# An antibody Fv against an archaeal acylphosphatase

The target is an acylphosphatase from a Micrarchaeota archaeon. The binder is an antibody Fv, whose heavy and light chains are marked HC and LC. Residues are numbered sequentially along each chain, not by an antibody scheme.

Target sequence: MAFCAHLIAKGKVQGVNFRWYVQQTAKELGLTGWVKNLQDGTVEIFCESETEKEYRDFLGRVENGGQGRGPSAISVEEVKVVDFERDIPRKHDYFNIEY

Starting design: VH: EVQLQQSGAEVVRSGASVKLSCTASGFSIEFAQVHWVKQRPEKGLEWIGWIFFDGDTTYVPKFQGKATMTADTSSNTAYLQLSSLTSEDTAVYYCNAYGLYPEDGDYYWGQGTLVTVSA VL: DIVMTQSQKFMSTSVGDRVSITCKASQNVNKYVAWYQQKPGQSPKLMIYSASTRFTGVPDRFTGSGSGTDFTLTISNMQSEDLADYFCQQYNSDRYTFGAGTKLELK

Co-folded model of the target and the binder:
């Protein structure tokens, strides 16, 4: 059983390898799900975690970005939690970049 | 010392291809975007695109089919190939790199490579 | 594509002056504007990004301001080493574009 969340990230989050950063962060923390660019310039994230601590750690890293400098730096202005559920069966085996 | 060292000037015939290199020293291009920019006198700066070490790329549509970017993390080098050269391709080409993380160093531009396309 | 317009191609100035270089975007680019300095025979150097953030090693006399469509690079207490071409650039879209540049010259 997992914690599941739908997130929308806003800011300079496309064209800056943010989806790659999210995927790596999820892998390091043991999350599964997916991340996808939306046409309005935002990024949608669906994540599944075993524990609330893993989810909170993931969310914190997503909000902070990689902390690079310059015009190609990830700049997350907001992460909106669209939906959050408990005790849902994990549906994904990996964390994938969707297109 | 952190720098991007670009390959030397090229004189090539119209219709040919050329491959330019951009080698990082003092930092790794792993986890960095490498950007390419074209500069012509009176035409200013034109952004070509970027490549990330995993092979992900973005090109301005004008350069799709004209430019091909690749990267080799083992040699710490990014490449720009220009094909079907015309006189409009005569320019100085710059690379620059941005690390995803602060420990990947500061942002730098290479010294530029002059490409001259002859008839 | 988003057009970045620098209306002044040349600006005459003196050492010690306060100089303001403007850049207008054809549509909203939020704060995603950078400023570059380029001297003859050299590559561009990043001065400002995110409209107002000075890059590492850039002197305090360089300040960036603006958001949306109107952006300004201001040099207070102009020094002789500040004579250069200055370009704005937007990176809001996935098709980055540059202004045509403003060249600072001595009176």

The site on the target comprises helix residues Trp20 and Tyr21, strand residues Gly11, Lys12, Ser75 and Glu77, and two loop segments, Gly15 to Asn17 and Gly66 to Ile74. All structures and effects on binding described here come from computation, not experiment. Each trial makes one replacement in the working design, meaning the best design so far, and is judged against it.

## 1. HC Y101N

HC Tyr101, in CDR-H3, rests against target Tyr21 and Gly66. Taken on its own, Y101N is predicted to disfavor binding.

The asparagine finds no lasting contact, and HC Tyr98 loses its packing against target Gly70 and Pro71. A small polar side chain probably cannot cover the surface that the ring does. The working design keeps Tyr101.

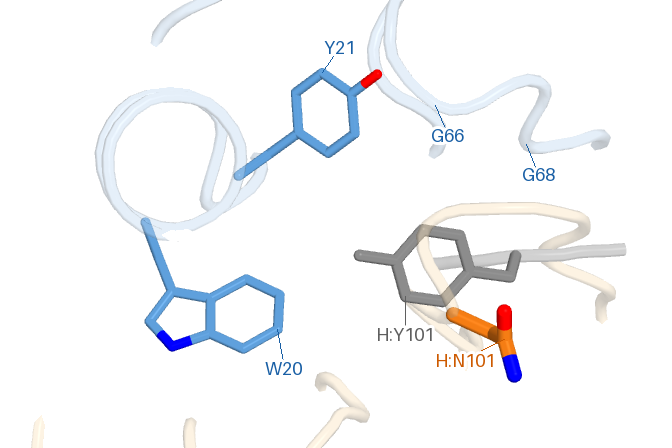
HC Y101N near target Trp20, Tyr21, Gly66 and Gly68, with the old side chain in gray, the new one in orange and target residues in blue. Here and below, any dashes link polar atoms that lie close in one sampled model; the text follows the consensus of the predictions, so the two can differ.

## 2. HC F52L

HC Phe52, in CDR-H2, lies against target Asn17 and Trp20. The F52L variant, set against the working design, is a far weaker binder in the model.

Leucine still meets Asn17 but no longer reaches Trp20. Hydrogen bonds also disappear between HC Gln33 and target Asn17, and between the backbones of HC Leu100 and target Gly68. Hydrophobicity alone seems insufficient here, perhaps because it takes a broad ring to span both target residues. Phe52 stays.

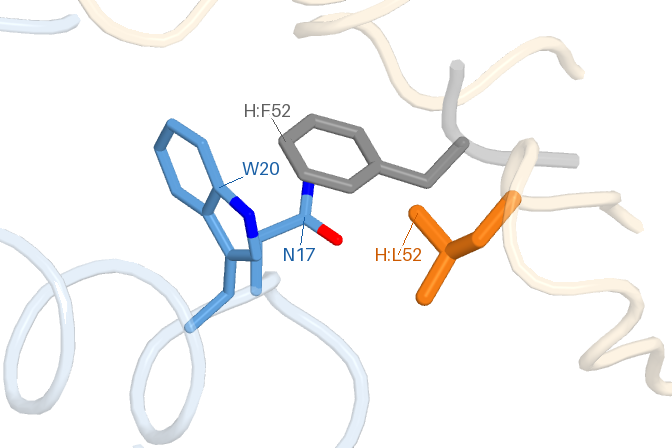
HC F52L beside target Asn17 and Trp20.

## 3. HC P102I

HC Pro102, in CDR-H3, contacts target Gln67. With P102I, predicted binding drops.

Isoleucine only grazes Gln67. Its neighbors suffer too: HC Tyr101 leaves target Tyr21 and Gly66, and HC Leu100 loses its backbone bond to target Gly68, although LC Phe55 gains contact with target Arg69. Proline restricts the backbone, so it may hold this stretch of the loop in a shape that fits. The replacement is set aside.

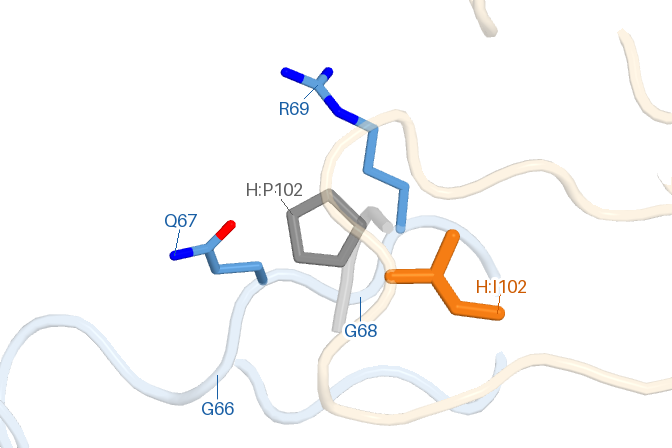
HC P102I alongside target Gly66, Gln67, Gly68 and Arg69.

## 4. HC Y98L

HC Tyr98, in CDR-H3, lies along target Gly70, Pro71 and Ser72. Relative to the working design, Y98L is expected to be neutral for binding.

Leucine keeps the Gly70 contact and trades the others for target Ala73, while HC Tyr101 slips off target Gly66. The new nonpolar contact may make up for what is lost, which suggests that a ring is optional here. With no gain, Tyr98 remains.

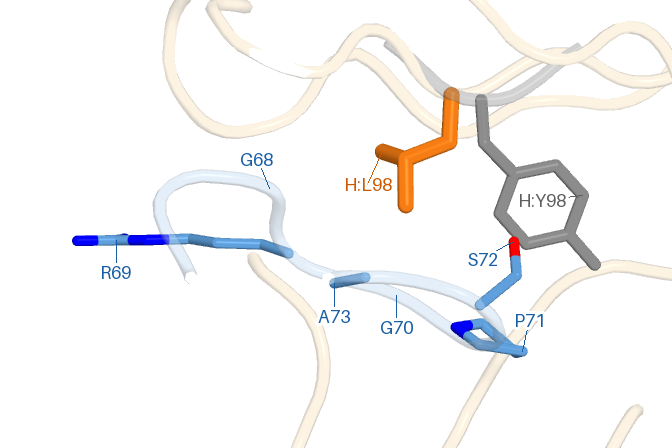
HC Y98L next to the target loop from Gly68 to Ala73.

## 5. HC Q33N

HC Gln33, in CDR-H1, hydrogen bonds to the backbone of target Gly15 and to target Asn17, against which it also packs. When Q33N is introduced, modelled binding declines.

Asparagine retains the bond to Asn17 but loses the packing and the bond to Gly15. It offers the same amide on a chain one carbon shorter, so reach is the likely problem. A new salt bridge between HC Asp56 and target Arg19 does not make up the difference, and Gln33 is kept.

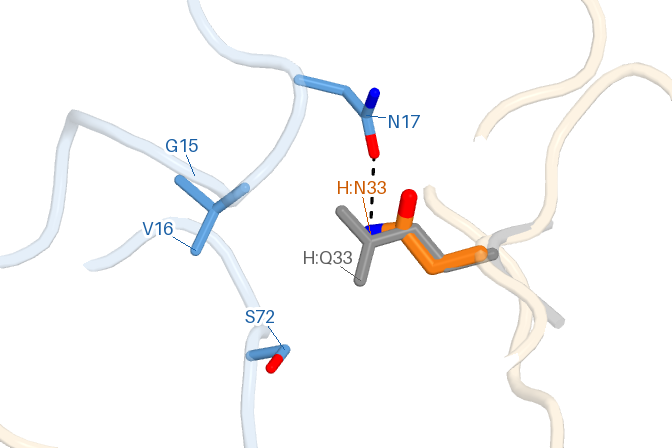
HC Q33N with target Gly15, Val16, Asn17 and Ser72.

## 6. LC Y32W

LC Tyr32, in CDR-L1, packs against target Lys12 and hydrogen bonds to its backbone. Carrying Y32W, the binder is predicted to bind better than the working design.

Tryptophan gives up the hydrogen bond but spreads over target Gly11, Lys12, Ser75 and Glu77. LC Tyr91 also comes to rest against Lys12, while HC Gln33 stops packing on target Asn17. Covering these strand residues with the larger ring appears to be worth more than the lost bond. Y32W joins the working design.

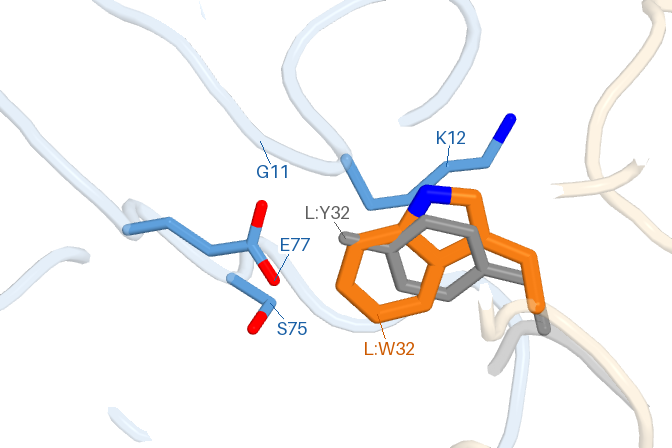
LC Y32W at target Gly11, Lys12, Ser75 and Glu77.

## 7. HC Q33E

In the working design, HC Gln33 still hydrogen bonds to target Asn17 and the Gly15 backbone. By itself, Q33E is predicted to disfavor binding strongly.

Glutamate, like asparagine, holds Asn17 and loses Gly15. It has glutamine's length, but its carboxylate cannot donate a hydrogen bond to a backbone carbonyl, and burying the charge may be costly. HC Leu100 also loses its hold on target Gly68 and Ile74. Together, the two variants suggest that this position needs both reach and a neutral donor. Gln33 stays.

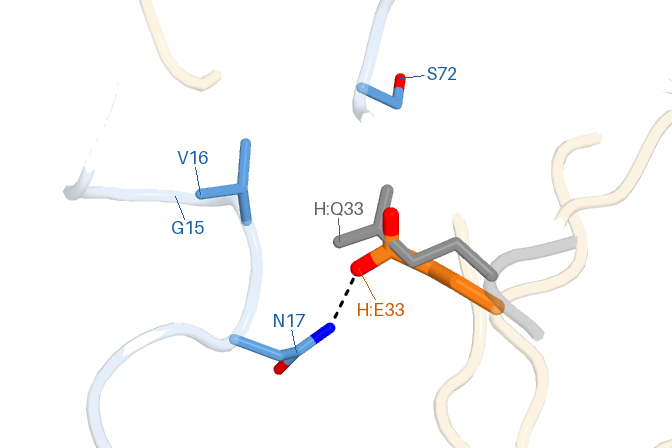
HC Q33E with target Gly15, Val16, Asn17 and Ser72.

## 8. HC L100F

HC Leu100, in CDR-H3, nestles against target Trp20, Tyr21 and Ile74, and its backbone bonds to that of target Gly68. Compared with the working design, the L100F variant is a much weaker binder by prediction.

Phenylalanine touches the same hydrophobic residues, but the backbone bond is gone and HC Tyr101 leaves target Tyr21 and Gly66. The ring is probably too bulky and displaces the loop. New hydrogen bonds, from HC His35 to target Ser72 and from LC Thr56 to target Arg69, do not compensate. Leu100 is retained.

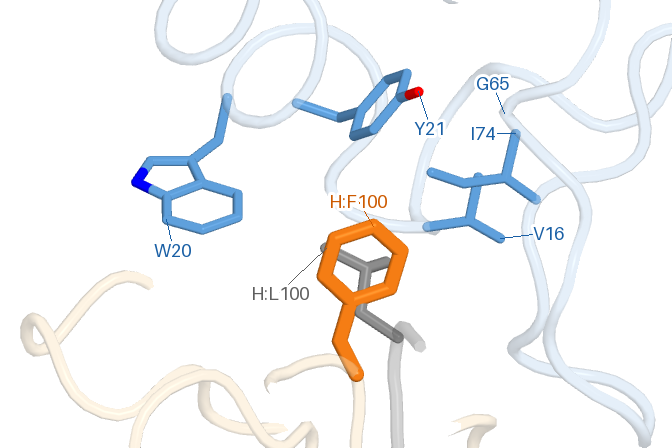
HC L100F among target Val16, Trp20, Tyr21, Gly65 and Ile74.

## 9. HC D56H

HC Asp56, in CDR-H2, only brushes target Asn17. With D56H in place, binding holds steady in the model.

Histidine makes similarly faint contact, with target Tyr99. The position seems too peripheral for this change of charge and shape to matter. The working design is unchanged.

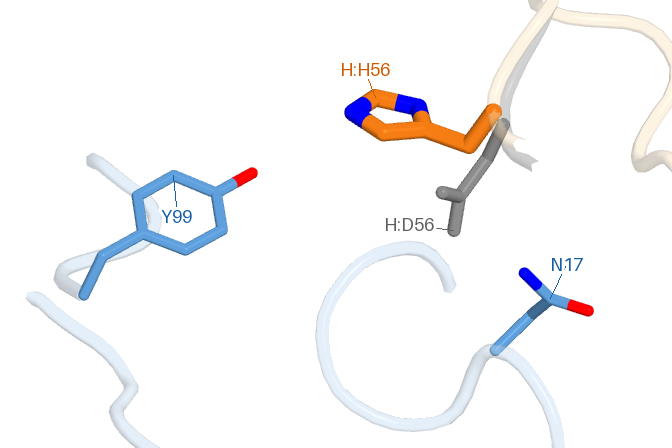
HC D56H near target Asn17 and Tyr99.

## 10. HC Y107L

HC Tyr107, in CDR-H3, packs against target Pro71. Y107L is predicted to be detrimental to binding relative to the working design.

Leucine makes no persistent contact with the target. Aromatic faces pair well with proline rings, and the shorter, branched side chain probably cannot reproduce that fit. Tyr107 is kept.

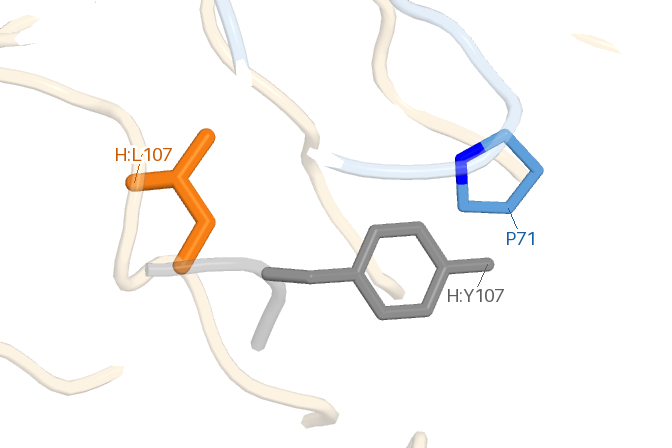
HC Y107L beside target Pro71.

## 11. LC Y91K

LC Tyr91, in CDR-L3, packs against target Lys12 and Pro71, and its backbone hydrogen bonds to Lys12. When Y91K enters the working design, predicted binding declines sharply.

The model cannot place this variant on the target with confidence, so its contacts are unknown. Removing a ring from Pro71 and putting a positive charge near Lys12 are both plausible causes, but neither can be confirmed. The replacement is dropped.

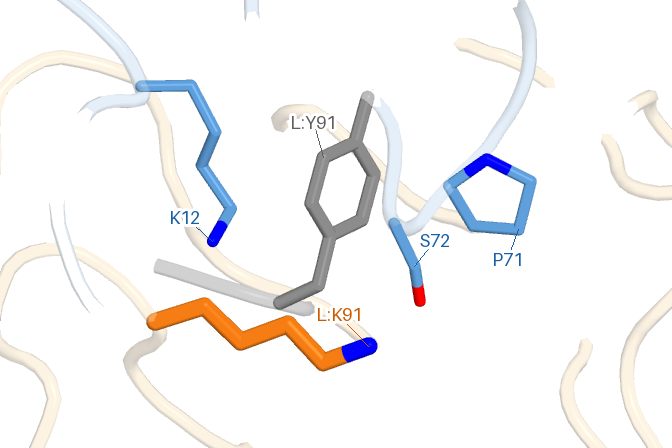
LC Y91K with target Lys12, Pro71 and Ser72.

## 12. HC F52S

HC Phe52 still spans target Asn17 and Trp20. With F52S, the binder is expected to bind far worse than the working design.

Serine hardly reaches Asn17 and misses Trp20, and HC Leu100 loses contact with target Tyr21. Both leucine and serine give up Trp20 at a large predicted cost, which points to the ring's packing against that tryptophan as the important feature. Phe52 remains.

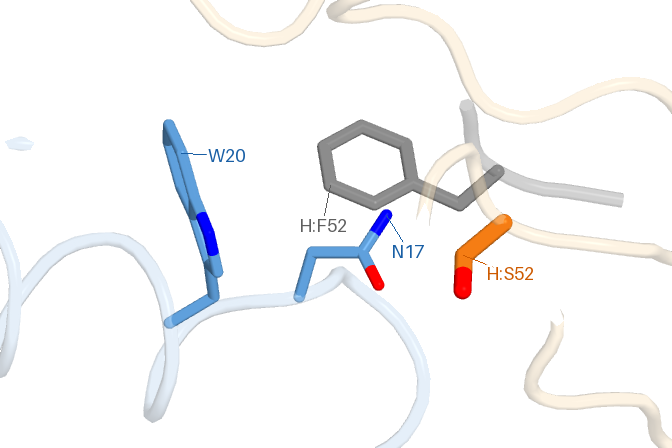
HC F52S beside target Asn17 and Trp20.

## 13. LC Y96H

LC Tyr96, in CDR-L3, hydrogen bonds to target Ser72. On its own, Y96H is predicted to favor binding.

Histidine itself has no stable contact with the target. Instead, HC His35 bonds to Ser72, and HC Gln33 packs against target Asn17 again. The smaller ring may leave room for these neighbors to settle. This indirect explanation is tentative, since the His35 bond also appears with HC L100F and is clearly not enough alone. Y96H is carried forward alongside LC Y32W.

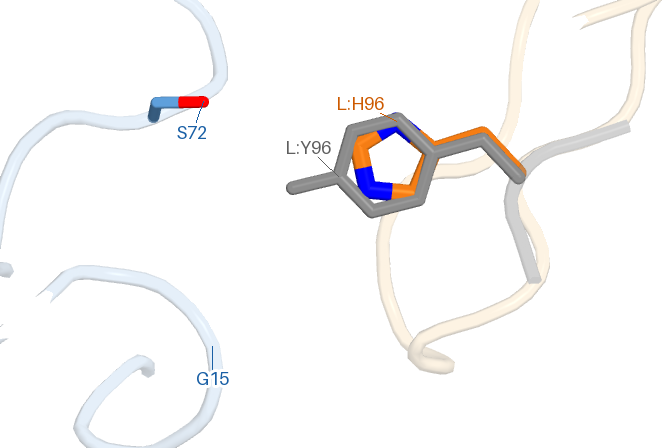
LC Y96H near target Gly15 and Ser72.

## 14. HC Y101D

HC Tyr101 continues to cover target Tyr21 and Gly66. Set against the working design, the Y101D variant is a weaker binder in the model.

Aspartate has no consistent target contact. HC Gln33 and HC His35 lose their bonds to target Ser72, and HC Leu100 loses its bond to target Gly68, though LC Thr56 gains one to target Arg69. Asparagine also fares worse here, so the missing ring is a likelier common cause than the charge. Tyr101 stays.

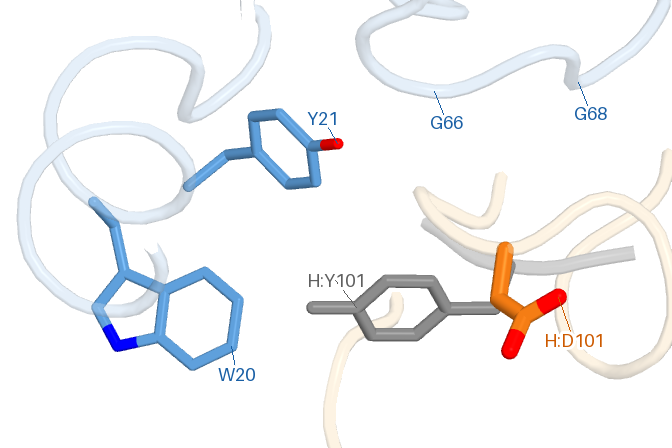
HC Y101D near target Trp20, Tyr21, Gly66 and Gly68.

## 15. LC K31R

LC Lys31, in CDR-L1, forms a salt bridge with target Glu77. With K31R, computed binding is about the same.

Arginine keeps the positive charge but makes only fleeting contact with Glu77. The salt bridge may contribute little, or a nearby positive charge may suffice. Lys31 is left in place.

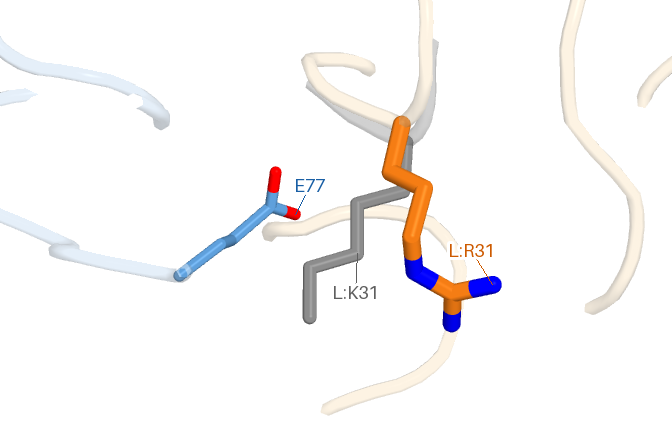
LC K31R beside target Glu77.

## The final design

The best design overall carries LC Y32W and LC Y96H, with the heavy chain unchanged. It is predicted to bind better than the starting design, and its interface is modelled with confidence.

Final design: VH: EVQLQQSGAEVVRSGASVKLSCTASGFSIEFAQVHWVKQRPEKGLEWIGWIFFDGDTTYVPKFQGKATMTADTSSNTAYLQLSSLTSEDTAVYYCNAYGLYPEDGDYYWGQGTLVTVSA VL: DIVMTQSQKFMSTSVGDRVSITCKASQNVNKWVAWYQQKPGQSPKLMIYSASTRFTGVPDRFTGSGSGTDFTLTISNMQSEDLADYFCQQYNSDRHTFGAGTKLELK

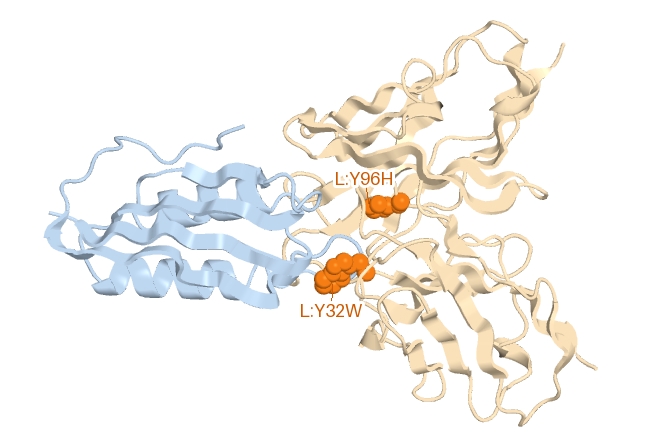
The final complex, with the target in pale blue, the binder in pale orange and the side chains that differ from the start as orange spheres.

## What this target wants from a binder

The predictions favor aromatic rings at several points: HC Phe52 on target Asn17 and Trp20, HC Tyr101 on target Tyr21 and Gly66, and HC Tyr107 and LC Tyr91 on target Pro71. At LC 32, tryptophan's wider coverage around target Lys12 is preferred to tyrosine's hydrogen bond.

Elsewhere, they favor a close fit over bulk. HC 100 suits leucine against target Trp20, Tyr21 and Ile74, with HC Pro102 probably shaping the loop. HC 33 suits glutamine, a neutral donor long enough to reach the target's Gly15 backbone. LC 96 does better with histidine than tyrosine, apparently through its neighbors.

HC 56, HC 98 and LC 31 tolerate the replacements tried, without predicted gain. The predictions argue against trading the rings at HC 52, 101 and 107 for smaller side chains, enlarging HC 100, removing HC Pro102, shortening HC 33, or putting a charge at HC 33 or LC 91.